# Recognition of an adenosylcobinamide kinase by a nanobody

The target was an adenosylcobinamide kinase from Lachnospiraceae, possibly a single domain of the enzyme.

Target sequence: MQLYIGGYAQGKLAYVQEKLKGQEVPVVNDLHLWVKQLLQEGKPAEEIVLQYYKEHPDCIFICDEIGNGIVPMEKQEREYRERVGRLLIRLAEEAETVERIICGMGQKIK

The binder was a 112-residue nanobody, numbered sequentially rather than by an antibody scheme.

Starting sequence: EVQLVESGGGLVQAGGSLRLSCVASGINIRLRLMAWYRQPPGNERDWVATIPGGSTYYADSVKGRFTVSRDNAKNTLYLQMNSLEPEDTATYYCWDNSNSIWGQGTLVTVSS

Predicted structure:
């Protein structure tokens, strides 16, 4: 699988779409928002995302680096940020490539 | 150009059923994370169901009553709605996660 990360509004989706050039690859955009939704509904978010990866081993995850910046005062928001961060570590271990997108430009990490 | 077009909304009595359709063009939905959302009158848009692949996920308020599915041959996403309640009254939107694209919506009105 491939993992693309970066800050909000860094052009991650556009970068990935250009790189794919219309190839049919499973893409999960805004993975951090899917995780948030799953947690709000009381679902086992990490298990569900990892099961999706098992079903689609060639998939692409696009996710915001939400652990950067000002630490939220609310405990639930801090826990959400930690859970996304731990999921990204787990996905990065499985990924063939990891790229960070800054201002529409890719930096290969792995 | 990517477009999503919802249809199948209408007026239905409580306890009735409707099937919503979302026809996609400009993309192939086969491998896309697709979702349904709804916006009740005067309220925010709420999540209804997600189909990221072979699995399906539902909001608690619709679980057991609604079923999301796709027909890859027709490039169409479906929402089967059973046991409808007046609280299900909303404009229903199809969403393509991969391109962050919304459809125009289809209105469902459930009368008591």
């Amino acid at each position: 699988m491939q993992l693309y990360i970066g800050g909000y509004a860094q052009g991650k989706l556009a970068y990935v779409q250009e790189k794919l050039k219309g190839q049919e690859v499973p893409v999960v955009n805004d993975l951090h928002l899917w995780v948030k939704q799953l947690l709000q509904e009381g679902k086992p978010a990490e298990e569900i995302v990892l099961q999706y990866y098992k079903e689609h081993p060639d998939c692409i995850f696009i996710c915001d680096e939400i652990g950067n910046g000002i630490v939220p005062m609310e405990k639930q928001e801090r826990e959400y940020r930690e859970r996304v961060g731990r999921l990204l570590i787990r996905l990065a271990e499985e990924a063939e490539t990891v790229e960070r997108i800054i201002c529409g430009m890719g930096q290969k990490i792995k | 150009e990517v477009q999503l077009v919802e249809s199948g909304g209408g007026l239905v009595q409580a306890g009735g059923s409707l099937r919503l359709s979302c026809v996609a063009s400009g993309i192939n939905i086969r491998l896309r994370l697709m979702a349904w959302y709804r916006q009740p009158p005067g309220n925010e848009r709420d999540w209804v169901a997600t189909i990221p692949g072979g699995s399906t996920y539902y909001a608690d308020s619709v679980k057991g009553r609604f079923t999301v599915s796709r027909d890859n041959a027709k490039n169409t996403l479906y929402l089967q709605m059973n046991s409808l309640e007046p609280e299900d009254t909303a404009t229903y939107y199809c969403w393509d996660n991969s391109n962050s694209i919304w459809g125009q919506g289809t209105l469902v009105t459930v009368s008591s």

The target's site combined a loop running from Glu24 to Asp30 with helical surface bearing Trp34, Ile48, Tyr52 and Glu55, and a further loop carrying His56 and Asp58.

All structures and binding changes described here were computed by a prediction model, not measured. Each mutant was compared with the parent sequence, the best design up to that point, and its edits were carried forward only if it improved on that parent.

## 1. Gly53Glu

The binder's Gly53, in CDR2, only grazed target Tyr52 and His56. Once glutamate was in the sequence, predicted affinity was lower. No reliable binding pose emerged, perhaps because a long acidic side chain fitted poorly where there had been only a hydrogen.

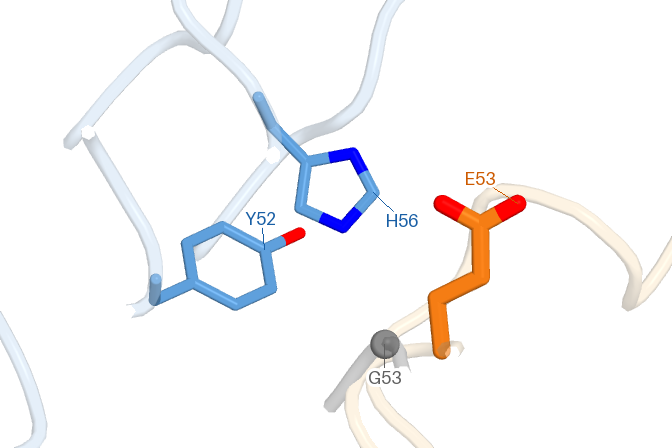
Gly53Glu beside target Tyr52 and His56, with the old residue gray, the new side chain orange and target residues blue. In every panel, a dashed line is a polar contact in that particular model; the text goes by what most predictions agree on, which may be fewer bonds.

## 2. Ser55Tyr/Asn99Leu/Ser100Thr

Ser55 in CDR2 hydrogen-bonded to target Glu55, while Asn99 and Ser100 in CDR3 bonded to target Gln17 and Asn29, respectively. The modelled interface after these edits was plausibly less stable, and the pose was uncertain. Leucine cannot make the side-chain hydrogen bonds of asparagine, but no single edit could be blamed.

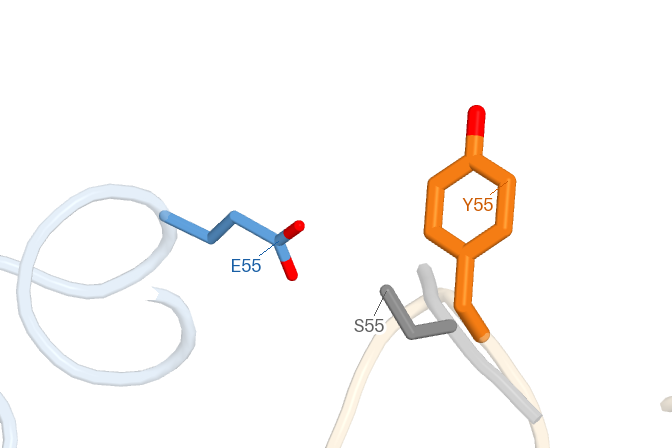
Ser55Tyr near target Glu55, with the mutant superposed on the parent's pose.

## 3. Leu33Asp

Leu33, in CDR1, rested against target Val28 and Trp34. Bearing aspartate there, the binder was predicted to bind much less strongly. The model could not place it with confidence. A carboxylate pressed against this hydrophobic patch would probably lose its surrounding water without gaining a charged partner.

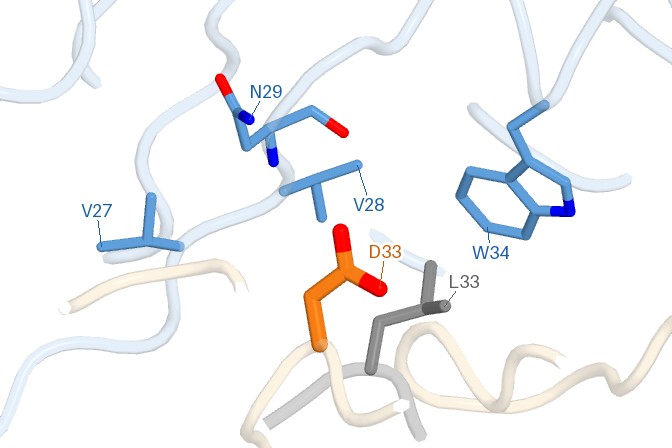
Leu33Asp near target Val27, Val28, Asn29 and Trp34.

## 4. Tyr57Lys

Tyr57, in CDR2, lay against target Ile48. Edited to lysine, the binder was expected to bind far more weakly, and it had no dependable pose. Lysine lacks the ring's broad packing face, and its charge may also have been unwelcome near target Lys43.

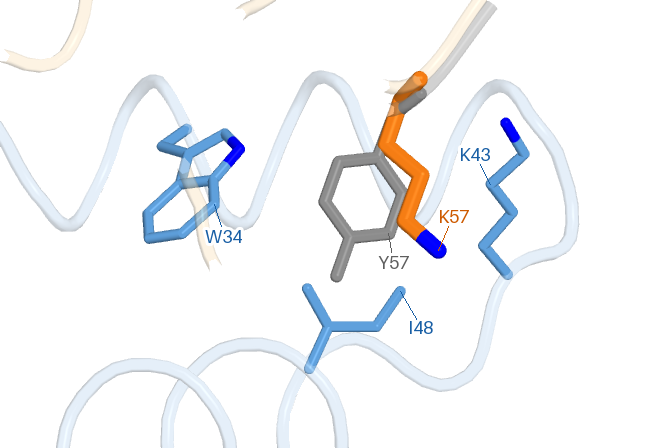
Tyr57Lys with target Trp34, Lys43 and Ile48.

## 5. Pro52Gln

The binder's Pro52, in CDR2, nestled against the rings of target Trp34 and Tyr52. In the prediction, glutamine seemed to hurt binding. The complex was not confidently resolved, and the longer, polar side chain was probably a poor match for this close aromatic contact.

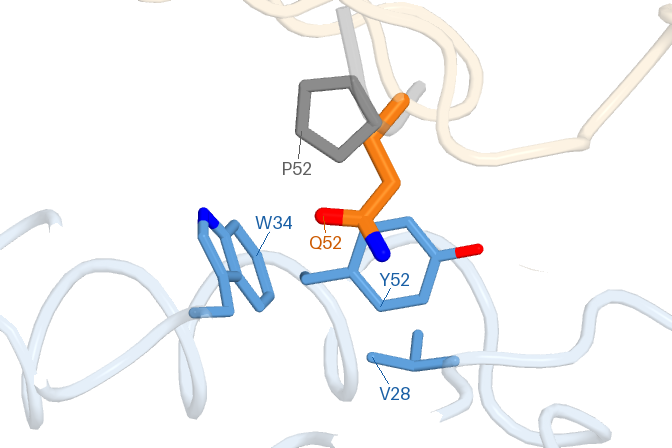
Pro52Gln with target Val28, Trp34 and Tyr52.

## 6. Arg30Asn

Arg30, in CDR1, formed a salt bridge with target Glu24. With asparagine, computed affinity went down and the binder's placement became uncertain. A short, neutral amide could supply neither arginine's reach nor its charge, which may explain the loss.

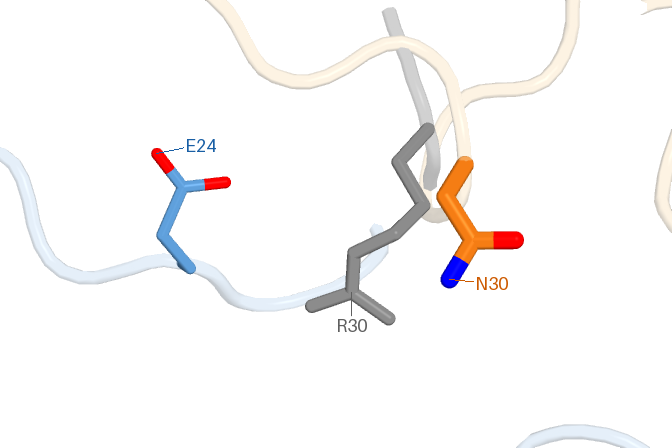
Arg30Asn beside target Glu24.

## 7. Gly53Tyr

This edit put an aromatic ring at Gly53, which lay at the fringe of target Tyr52 and His56. Once it was in place, predicted affinity fell, with no trustworthy pose. Since an acid and an aromatic had both fared poorly, limited room or a need for glycine's backbone flexibility seemed likelier than a charge effect.

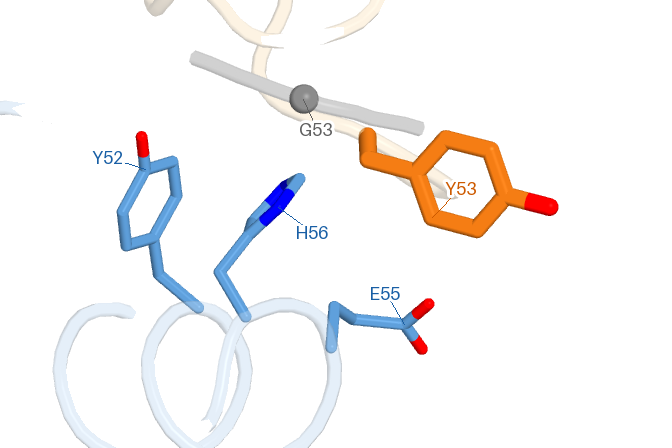
Gly53Tyr near target Tyr52, Glu55 and His56.

## 8. Arg30Met/Gly53Ser/Asn97Glu

In the parent sequence, Arg30 paired with target Glu24, and Gly53 brushed target Tyr52 and His56. Asn97, in CDR3, lay against target Asn29 and hydrogen-bonded to its backbone. The modelled interface after the three edits was plausibly much less stable, and no clear pose was found. The mutant removed a positive charge, replaced the glycine and introduced an acid near target Asp30, but these effects could not be separated.

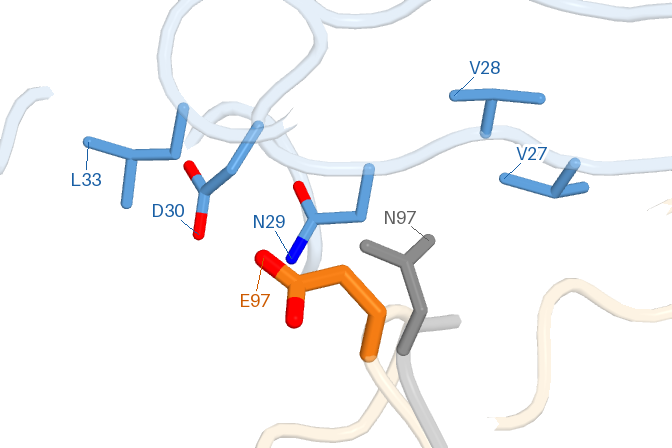
Asn97Glu near target Val27, Val28, Asn29, Asp30 and Leu33, with the mutant superposed on the parent's pose.

## 9. Asn28Tyr

Asn28, in CDR1, made a hydrogen bond to target Glu24. Bearing tyrosine instead, the binder was predicted to bind with about the same strength, so the edit was not kept. The ring only skimmed that glutamate, suggesting that the original bond had contributed little.

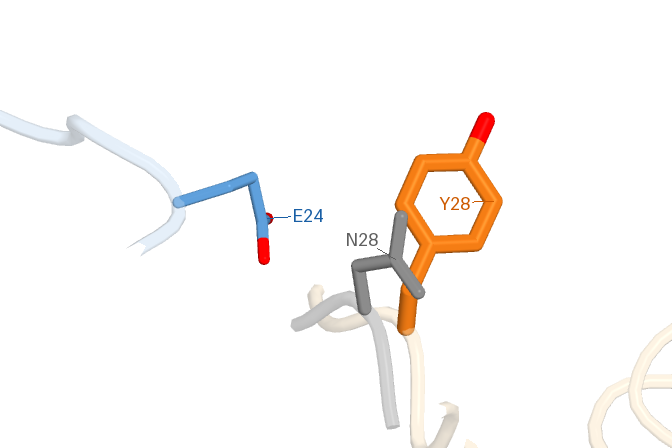
Asn28Tyr beside target Glu24.

## 10. Ser55Arg

The hydroxyl of the binder's Ser55 was hydrogen-bonded to target Glu55. Edited to arginine, the binder was expected to bind more strongly. Arg55 formed a salt bridge with that glutamate and packed against both it and target Gln51. Charge pairing and the longer side chain's added contact probably supplied the gain. This mutant became the parent sequence.

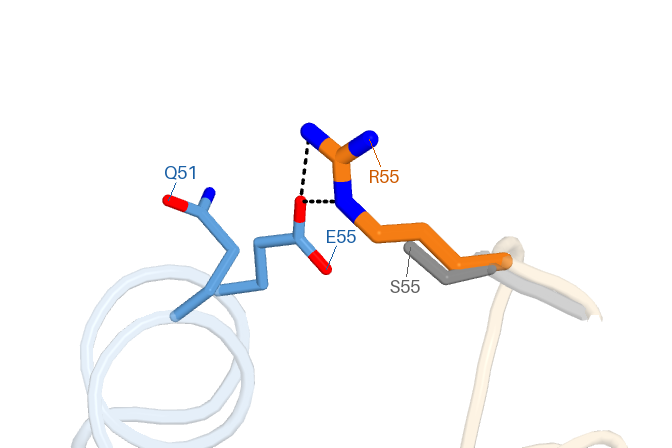
Ser55Arg with target Gln51 and Glu55.

## 11. Asn28Thr/Leu31Arg/Gly54Lys

In CDR1, Asn28 now made only slight contact with target Glu24, and Leu31 rested on target Pro26. Gly54, in CDR2, had no persistent partner. Together, the edits seemed to help predicted binding, and all three were carried forward. Arg31 retained the contact with target Pro26 and added a salt bridge to target Asp58, while Thr28 and Lys54 gained no contacts. The bridge was an attractive explanation, although this mutant alone could not establish it.

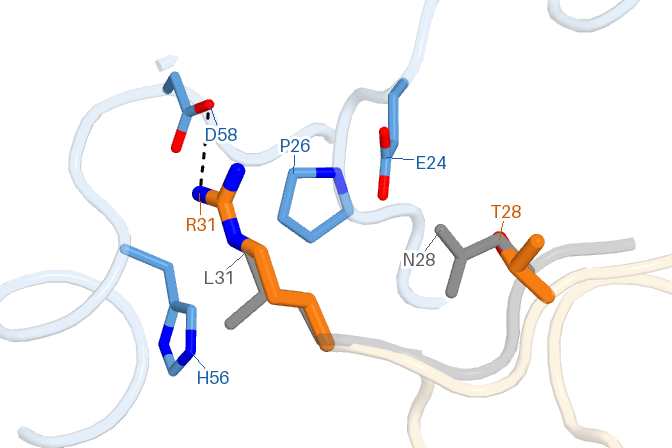
Leu31Arg and Asn28Thr with target Glu24, Pro26, His56 and Asp58.

## 12. Arg31Lys

Arg31 lay on target Pro26 while pairing with target Asp58. With lysine in its place, computed affinity dropped. Lys31 still touched the proline but lost the salt bridge. Positive charge alone was apparently insufficient, and arginine's longer reach and forked guanidinium group probably mattered.

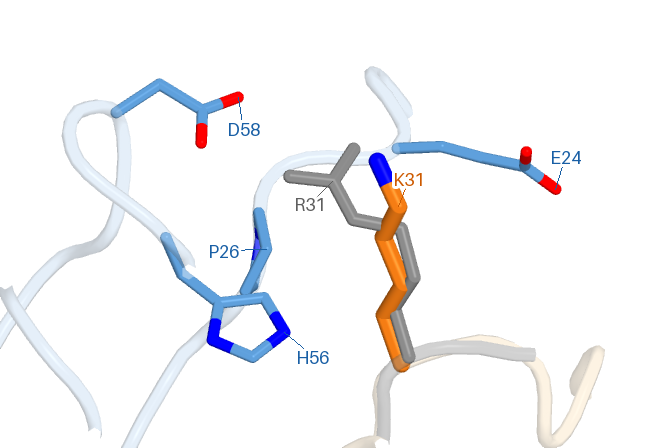
Arg31Lys with target Glu24, Pro26, His56 and Asp58.

## 13. Arg55Ser

This edit restored serine where Arg55 packed against target Gln51 and Glu55 and formed a salt bridge to the latter. The modelled interface afterwards was plausibly far less stable. Only a hydrogen bond to target Glu55 remained at this position, confirming the predicted preference for arginine in a second sequence background.

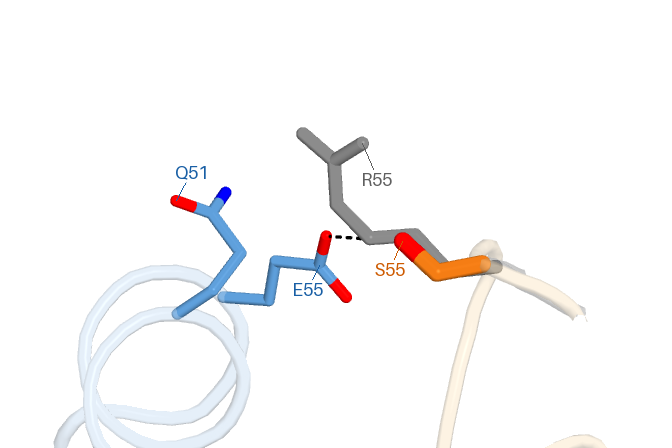
Arg55Ser with target Gln51 and Glu55.

## 14. Pro52Ala

Pro52 still sat against target Trp34 and Tyr52. Bearing alanine, the binder was predicted to bind more strongly, and this mutant became the parent sequence. Ala52 kept both aromatic contacts while its surroundings shifted. The binder's Arg31 gained a hydrogen bond to the backbone of target Glu24, another from its own backbone to target Tyr52, and packing against target His56. Meanwhile, Leu33 lost contact with target Val28, and Arg55 kept its salt bridge but lost its packing. A small nonpolar residue may have let the binder settle more favorably than proline or glutamine allowed.

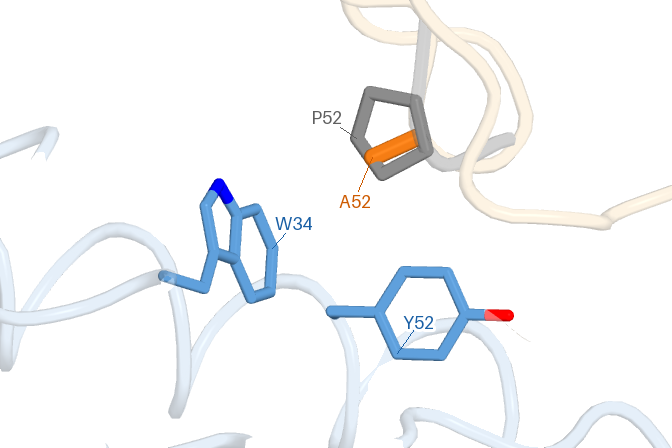
Pro52Ala against target Trp34 and Tyr52.

## 15. Ser100Asp

Ser100, in CDR3, hydrogen-bonded to target Asn29. Edited to aspartate, the binder was expected to bind about as strongly, and the parent sequence stood. Asp100 found no lasting partner, which suggested that the serine's bond was dispensable.

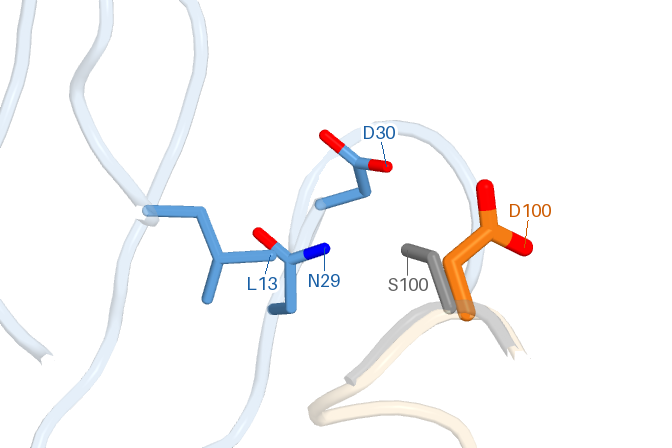
Ser100Asp near target Leu13, Asn29 and Asp30.

## 16. Gly53Leu

Leucine offered an aliphatic side chain at Gly53, still in glancing contact with target Tyr52 and His56. It seemed to hurt predicted binding severely, leaving no credible pose. Acidic, aromatic and aliphatic replacements had now all lost ground, consistent with a tight space or a loop shape that depended on glycine.

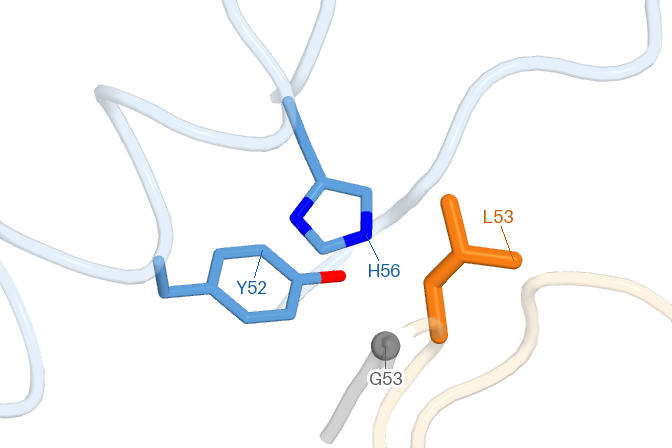
Gly53Leu beside target Tyr52 and His56.

## 17. Leu33Tyr

In the current parent sequence, Leu33 packed against target Trp34. Once tyrosine replaced it, predicted affinity was much lower. Yet Tyr33 touched both target Val28 and Trp34, and the binder's Asp60 and Ser98 gained backbone hydrogen bonds with target Glu41 and Gln17, respectively. These contacts did not explain the loss. Taken with the aspartate mutant, the result suggested a preference for a medium-sized aliphatic side chain.

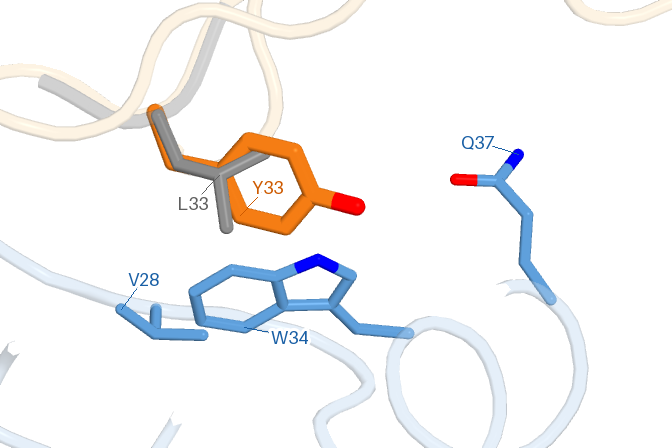
Leu33Tyr with target Val28, Trp34 and Gln37.

## 18. Tyr58Trp

Tyr58, in CDR2, made a backbone hydrogen bond with target Lys43. The modelled interface after the edit was plausibly as stable as before, so tryptophan was not adopted. The bond persisted, as might be expected of a main-chain contact. Elsewhere, the binder's Trp47 and Arg55 gained packing against target Lys43 and Glu55, respectively, and its Lys63 no longer lay near the like charge of target Lys43, all without evident benefit.

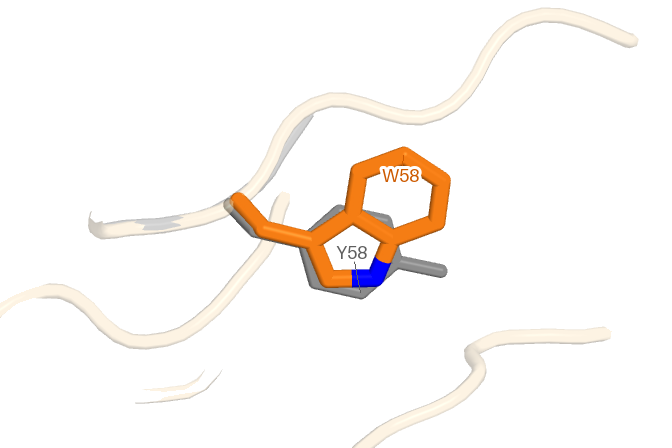
Tyr58Trp, with no target residue near enough to be drawn.

## The final design and what the target favored

The best design was mutant 14, which carried Asn28Thr/Leu31Arg/Pro52Ala/Gly54Lys/Ser55Arg. Its interface was confidently modelled, and its predicted binding was far better than that of the starting nanobody.

Final sequence: EVQLVESGGGLVQAGGSLRLSCVASGITIRRRLMAWYRQPPGNERDWVATIAGKRTYYADSVKGRFTVSRDNAKNTLYLQMNSLEPEDTATYYCWDNSNSIWGQGTLVTVSS

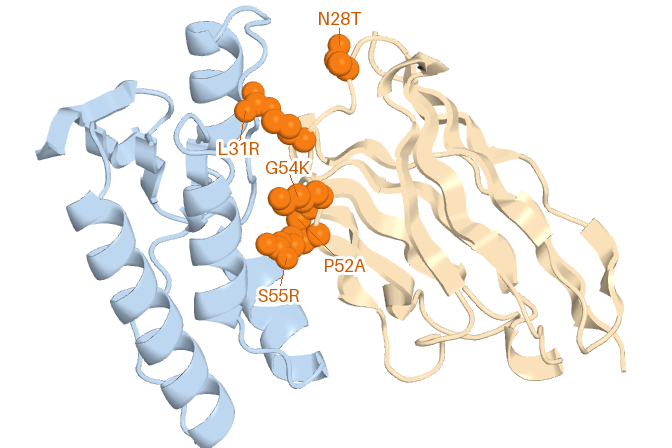
The final complex, with the target pale blue, the binder pale orange and side chains that differ from the start as orange spheres.

The predictions favored a close-fitting hydrophobic center flanked by arginines. At the center, the binder's Leu33 and small Ala52 met target Trp34, with Ala52 also touching target Tyr52, while aromatic Tyr57 covered target Ile48. On the flanks, Arg31 paired with target Asp58 and Arg55 with target Glu55. Framework Trp47 and CDR3 Asn97 and Asn99 added contacts but were never tested singly. Arg30 was preferred to asparagine early on, although its salt bridge was absent from the final model.

Binder positions 28, 58 and 100 each tolerated a substitution. The predictions argued against replacing Gly53, putting aspartate or tyrosine at 33, glutamine at 52 or lysine at 57, and shortening either flanking arginine, even to lysine at position 31.